Client: Which surface does this nanobody cover on its target, a PqqD family protein from the TACK group?

The target sequence is: MESGEVPGPRWNEVYRKKGVEVGVDKGDFIIAVDEERAYALAPAVYYVWSMCDGETSIGKIVENIAQNIEEEIDINTLYNAVVDIIDKLVEVSLLEKVS

The starting nanobody is: EVQLVESGGGLVQPGGSLRLSCAASGFTFSSHNMYWVRQAPGKGLEWVATIESDGSEKYYVDSVKGRFTISRDNAKKSLYLQMNSLRAEDTAVYYCAREVPLVDDPFGYITLVEKRGQGTLVTVSS

Backbone model:
Amino acid sequence: MESGEVPGPRWNEVYRKKGVEVGVDKGDFIIAVDEERAYALAPAVYYVWSMCDGETSIGKIVENIAQNIEEEIDINTLYNAVVDIIDKLVEVSLLEKVS
Amino acid sequence: EVQLVESGGGLVQPGGSLRLSCAASGFTFSSHNMYWVRQAPGKGLEWVATIESDGSEKYYVDSVKGRFTISRDNAKKSLYLQMNSLRAEDTAVYYCAREVPLVDDPFGYITLVEKRGQGTLVTVSS
Repeated sequence: MESGEVPGPRWNEVYRKKGVEVGVDKGDFIIAVDEERAYALAPAVYYVWSMCDGETSIGKIVENIAQNIEEEIDINTLYNAVVDIIDKLVEVSLLEKVS
Repeated sequence: EVQLVESGGGLVQPGGSLRLSCAASGFTFSSHNMYWVRQAPGKGLEWVATIESDGSEKYYVDSVKGRFTISRDNAKKSLYLQMNSLRAEDTAVYYCAREVPLVDDPFGYITLVEKRGQGTLVTVSS
């Protein structure tokens, strides 16, 4: 990534996780939104959710993931994947946008 | 219309046994993994057990391992939970739930744990 450029306009957006962890089923993490709704999250989805602490930007999440995998990965592909995960988590009320 | 109807709850003394049933309709039961989840009075939801669609694999929360057995009868569209050696902390409303894939993405998936019934109350008390 060139200095001063970011993969997209949501790089600096910040999200806060919602829900309560209620179990781990075969490596999938079960998070309850409320008394009626619960979701099982794949490990990668859970990792993104767990990093959304109301202060950590999308960009920092992407950079953290990129540093922790040994495989070379296109940063734009990773950014788009994280954005998609975040949008789906917002749709199911497991994240809310802070900024 | 998807329906899940739980039954078999009741009042039992510690050390006793109960068998819960869940009658499913409105979907292809044999195509879905199924869950038991529970909610103790005044507490949040807790995952208890999962069974794969063909019955081949079963998973349990540590607190019930060795005491509870999940099973299914796909021909009868029914899910069961055999609960033995019951303890006071097992007191809860028990719900069956259906696995519903929502996101199937190369980086990961999100699955709805779909609760539809009113549940069945299990009270374990001396």

Consultant: It covers the target's strands around V22 to I30 and A38 to L41, the loops carrying K26, E35 and E36, and a helical patch that includes V45, K88 and L89. Numbering runs sequentially along each chain, with no antibody scheme. Every structure and binding outcome here is a computer prediction, not a measurement.

Client: The first mutant is Y109D. In the binder's CDR3, Y109 lies against target D28 and A42 and hydrogen-bonds to D28. How does the substitution alter recognition?

Consultant: Predicted recognition worsens sharply. D109 keeps only a main-chain hydrogen bond to A42. Aspartate probably suffers both from losing the ring and from bringing a negative charge near D28.

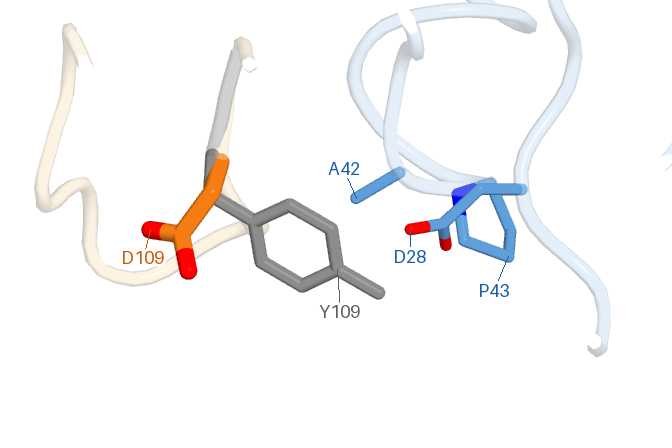
Y109D beside target D28, A42 and P43, with the old side chain gray, the new one orange and target residues blue. Only one of the repeated predictions is pictured each time, with dashes for its possible hydrogen bonds; the text follows the consensus of the predictions, so the two can differ.

Client: In CDR2, Y59 rests against target K26. Would one expect Y59F to bind less well than the parent, meaning the best design so far?

Consultant: No, comparable binding is expected, and the parent stays. F59 still rests against K26, which suggests that the hydroxyl contributes little here.

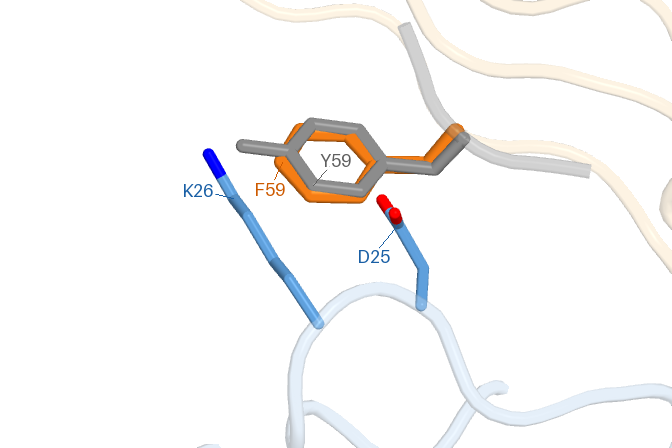
Y59F beside target D25 and K26.

Client: CDR3's I110 nestles among target Y39, L41, V45, K88 and L89. Does binding survive I110F intact?

Consultant: No, it is predicted to weaken greatly, and the mutant cannot be placed reliably on the target. This largely hydrophobic pocket between strand and helices probably fits isoleucine too closely to admit a rigid aromatic ring.

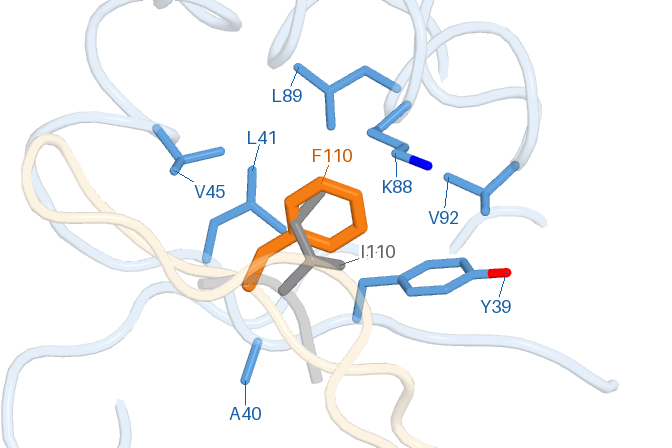
I110F among target Y39, L41, V45, K88 and L89.

Client: V113, also in CDR3, pairs its backbone with target A38 and touches A38 and Y39. Does V113W improve complementarity?

Consultant: No, modelled binding is far worse. W113 keeps the backbone bond but leaves Y39 for target D25 and I30. The binder's framework W47 loses its backbone bond to V22 and its contact with V24 and I30, so the two tryptophans may compete for space.

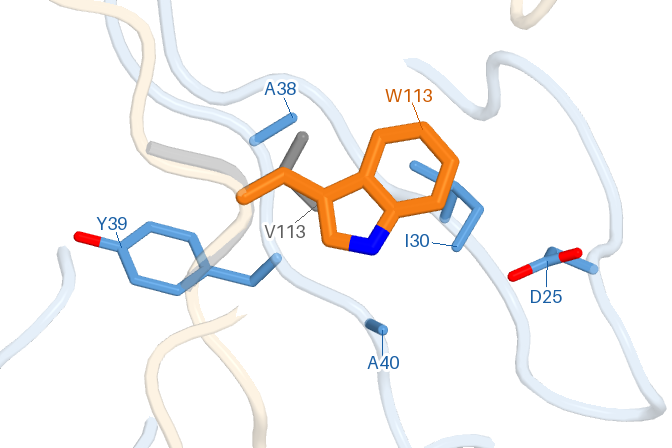
V113W with target D25, I30, A38 and Y39.

Client: V113F puts a smaller ring in place of that valine beside A38 and Y39. Describe the change in predicted affinity.

Consultant: It falls steeply. F113 holds the backbone bond and touches target I30 and A38, but the Y39 contact goes, as does the salt bridge from binder K115 to target E36. Aromatic bulk here seems to disturb neighbouring interactions.

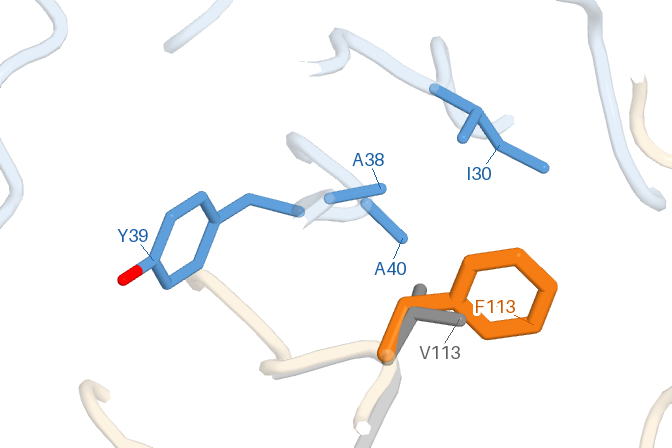
V113F with target I30, A38 and Y39.

Client: Y109I replaces the tyrosine against target D28 and A42 with a branched hydrocarbon. What happens to recognition?

Consultant: It is predicted to deteriorate badly, and no trustworthy bound arrangement emerges. Isoleucine offers neither a flat ring nor a hydroxyl for D28, so hydrophobicity alone appears insufficient.

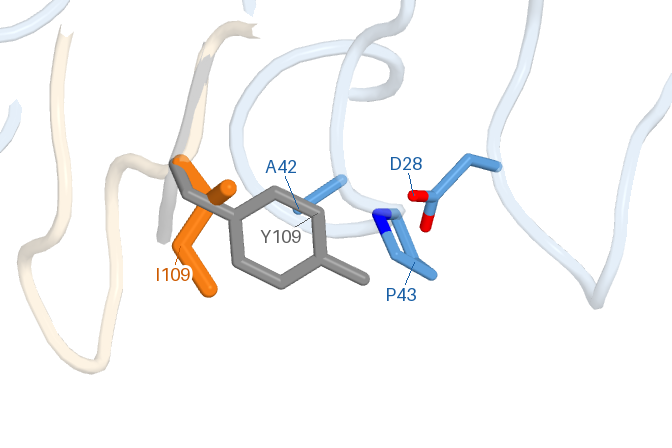
Y109I near target D28, A42 and P43.

Client: CDR3's K115 forms a salt bridge with target E36 and hydrogen-bonds to the backbone of E35. Is K115N expected to bind less well than the parent?

Consultant: Yes, it is predicted to bind much less well. N115 only grazes target E35, E36 and R37, and a new hydrogen bond from binder Y59 to target K26 does not compensate. This acidic loop probably calls for lysine's reach and positive charge.

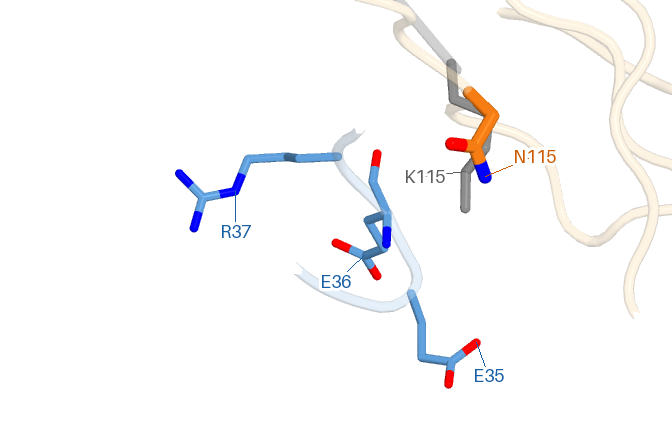
K115N beside target E35, E36 and R37.

Client: Y109F keeps the ring that lies on target D28 and A42 and removes the hydroxyl. Does binding come through intact?

Consultant: No, computed binding drops heavily. The mutant's placement is too uncertain for contacts to be read, but the chemical difference points to the hydroxyl and its bond with D28.

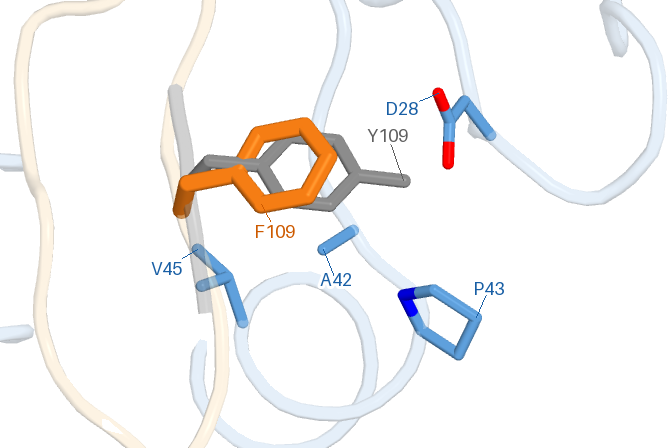
Y109F with target D28, A42, P43 and V45.

Client: T111 in CDR3 makes a backbone hydrogen bond with target A40. Does T111P give a better fit?

Consultant: No, predicted binding is much poorer, with no dependable model of the complex. Proline lacks an amide hydrogen and restricts the main chain, either of which could spoil pairing with the target strand.

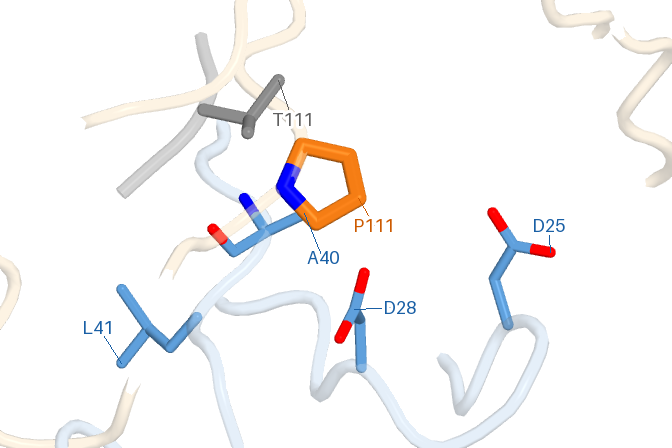
T111P laid onto the parent's pose, with target D25, D28, A40 and L41.

Client: CDR2's T50 touches target D25 and hydrogen-bonds to it. How does predicted affinity change with T50R?

Consultant: Predicted affinity falls. R50 makes a salt bridge with D25, but binder E52 loses its own with target K26. The long, positive arginine may upset the charge pairing around K26 by more than its new bridge repays.

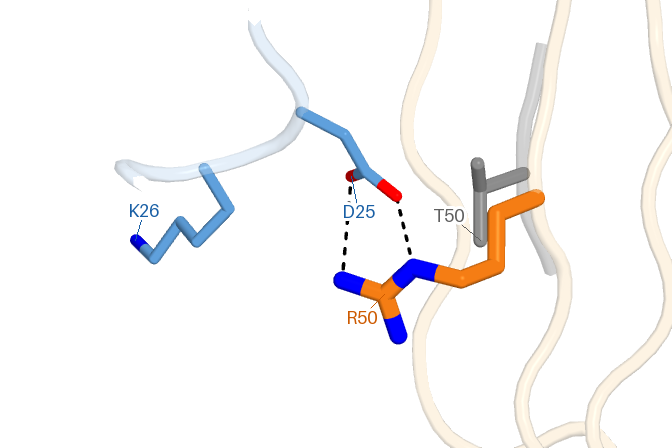
T50R beside target D25 and K26.

Client: Y59E puts an acid in place of the tyrosine resting on target K26. How does that alter recognition?

Consultant: Predicted recognition improves, and this mutant becomes the parent. E59 still lies against K26, while a different binder residue, E57, gains a salt bridge to it. A more negative surface probably suits this lysine, though the benefit may be partly indirect.

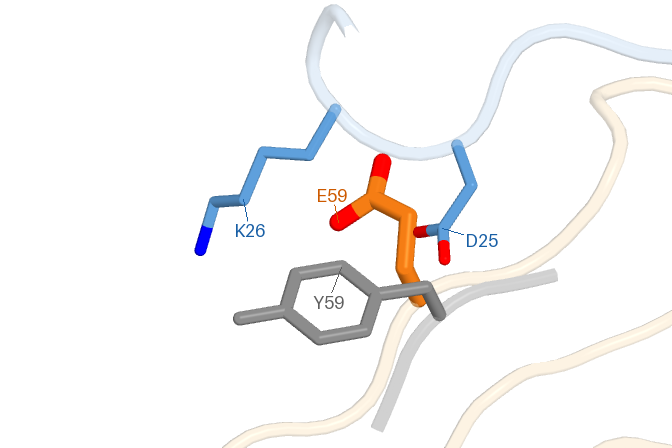
Y59E beside target D25 and K26.

Client: With Y59E carried forward, Y109M swaps the tyrosine at target D28 and A42 for a flexible side chain. Would one expect it to bind less well than the parent?

Consultant: Yes, it is expected to bind far less well. M109 keeps the A42 backbone bond and touches A42 and V45, but leaves D28. Elsewhere, binder Y35, L45 and D104 gain contacts with target I30, V22 and K88 respectively, while binder Q39, W47 and V103 lose theirs with E35, G23 and K88. The nanobody seems to shift without replacing what tyrosine supplies.

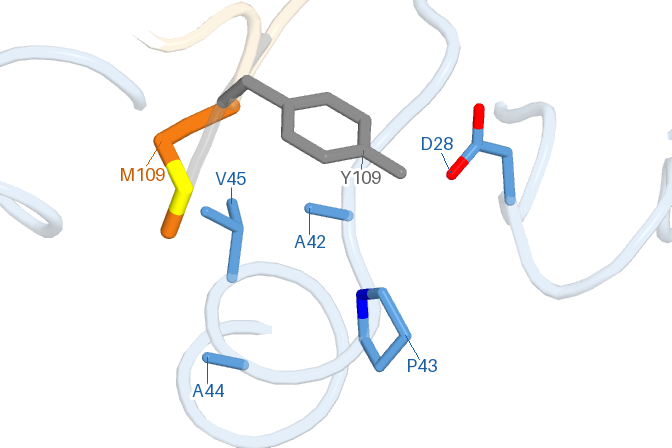
Y109M with target D28, A42, A44 and V45.

Client: Y109I on this parent again removes the tyrosine bonded to target D28. Does binding survive in this setting?

Consultant: No, the prediction is a severe loss, again without a reliable bound position. The change in CDR2 apparently cannot make up for the missing ring and hydroxyl.

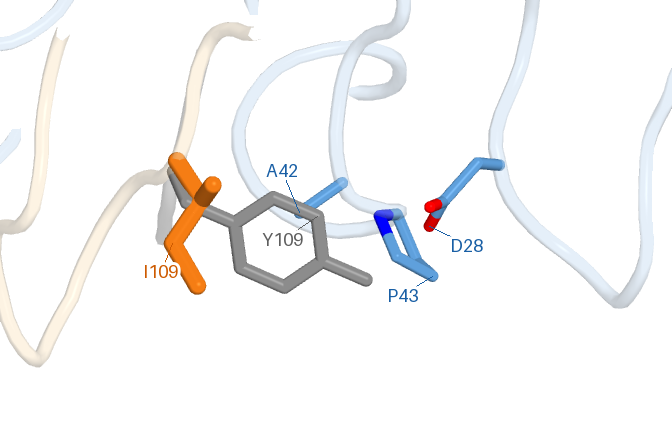
Y109I in the Y59E parent, near target D28, A42 and P43.

Client: And does Y109F, on the same parent, improve complementarity where the tyrosine meets D28 and A42?

Consultant: No, modelled binding worsens greatly. This time the contacts can be read: F109 retains its packing and backbone bond with A42 but loses D28, and binder Q39 parts from target E35. That strengthens the inference that the hydroxyl anchors the ring at D28.

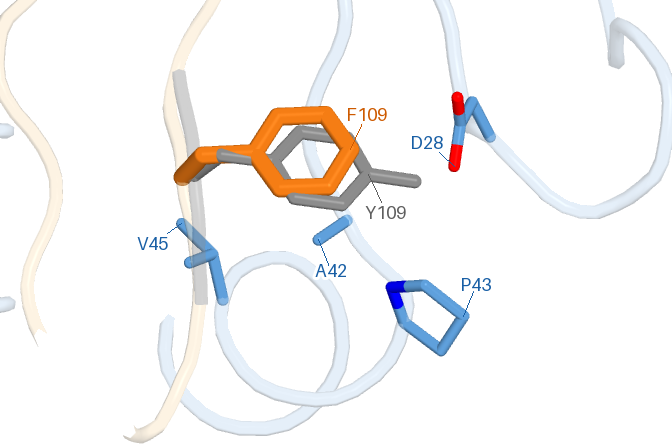
Y109F in the Y59E parent, near target D28, A42 and V45.

Client: In this parent, CDR3's F107 leans on target L78, A81 and I85, along a helix. Describe the effect of F107D on predicted affinity.

Consultant: It holds about steady, so the substitution is not kept. D107 merely brushes target A42 and A44, and binder I110 loses contact with L89. The contacts do not explain this tolerance; perhaps the ring's packing adds little.

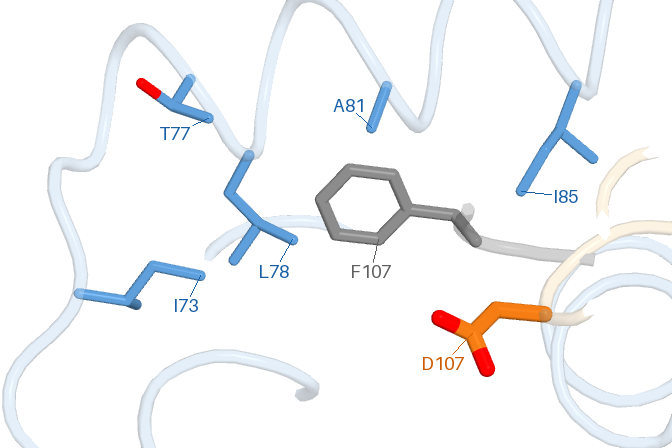
F107D with target T77, L78, A81 and I85.

Client: L112 in CDR3 sits against target Y39. How does L112D affect recognition?

Consultant: Recognition is predicted to improve, making Y59E+L112D the parent. D112 still sits against Y39, and binder F107 loses contact with target A81. No new interaction accounts for the gain, though a partly exposed position might favor a polar side chain.

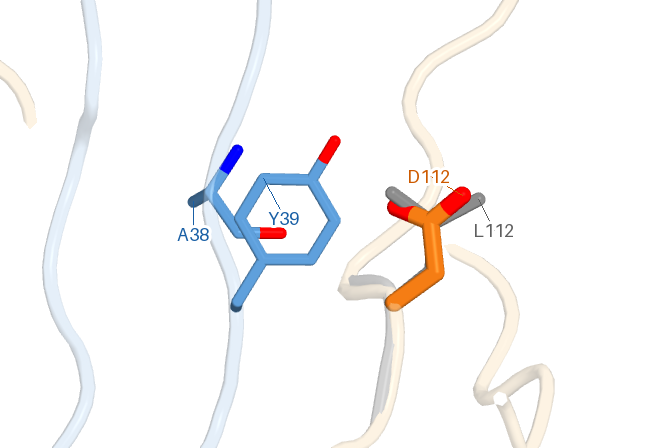
L112D beside target A38 and Y39.

Client: T111W enlarges the residue whose backbone pairs with target A40. Is this mutant expected to bind less well than Y59E+L112D?

Consultant: Yes, a large loss is predicted, and the binding geometry is left uncertain. The indole may be too bulky to let the two backbones approach each other.

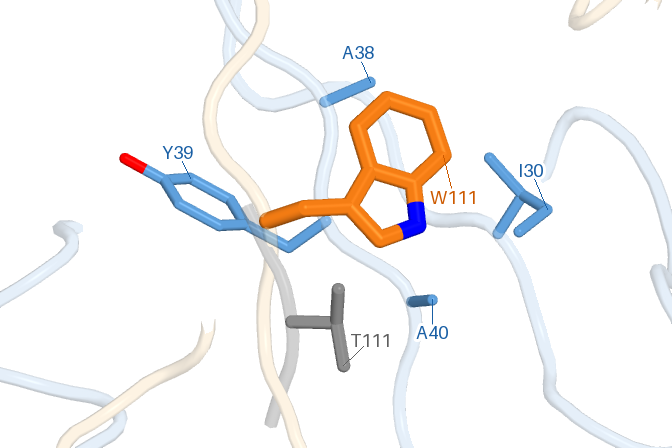
T111W with target I30, A38, Y39 and A40.

Client: T111N replaces the same threonine, opposite target A40, with a small amide. Does binding survive intact?

Consultant: Yes, and it is predicted to improve, so the substitution is kept. N111 preserves the backbone bond to A40. Binder F107 regains target A81, while binder E99 comes close to the like-charged target D28. These mixed changes do not clearly explain the gain, but a small polar residue plausibly allows the pairing that proline and tryptophan hinder.

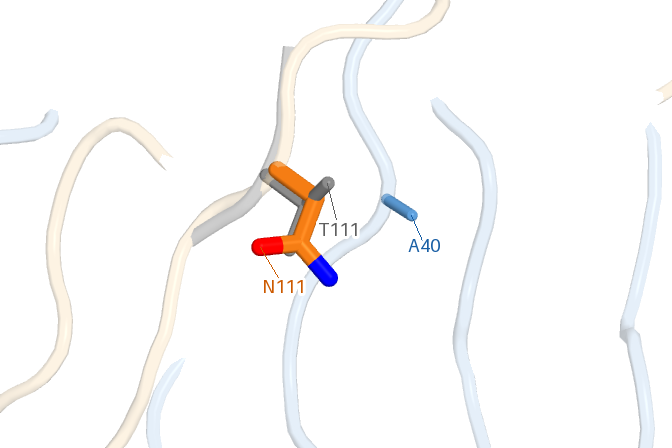
T111N beside target A40.

Client: Which design ranks highest overall?

Consultant: Y59E+L112D+T111N, which is predicted to bind far better than the starting nanobody and has a confidently modelled interface.

Its sequence is: EVQLVESGGGLVQPGGSLRLSCAASGFTFSSHNMYWVRQAPGKGLEWVATIESDGSEKEYVDSVKGRFTISRDNAKKSLYLQMNSLRAEDTAVYYCAREVPLVDDPFGYINDVEKRGQGTLVTVSS

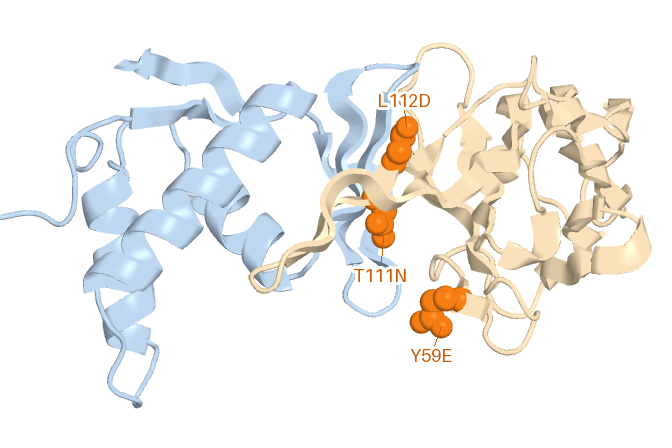
The whole final complex, with the target pale blue, the binder pale orange and the side chains at Y59E, T111N and L112D as orange spheres.

Client: What does this target want from a binder?

Consultant: The predictions favor a CDR3 whose backbone pairs with target A38, A40 and A42, through binder positions 113, 111 and 109. Along that stretch they favor tyrosine at 109 to hydrogen-bond with target D28, isoleucine at 110 for the hydrophobic pocket, a compact valine at 113, and lysine at 115 to reach the acidic loop. Small polar side chains suit the positions between, with asparagine preferred at 111 and aspartate at 112.

Outside CDR3, the favored design keeps framework W47 against the target strand at V22 to D25, threonine at 50 beside D25, and glutamates at 57 and 59 around target K26. Binder position 107 looks more forgiving, accepting either phenylalanine or aspartate.

The predictions argue against aromatic bulk at binder positions 110 and 113, proline or tryptophan at 111, arginine at 50, a short neutral residue at 115, and giving up the tyrosine at 109, even for phenylalanine.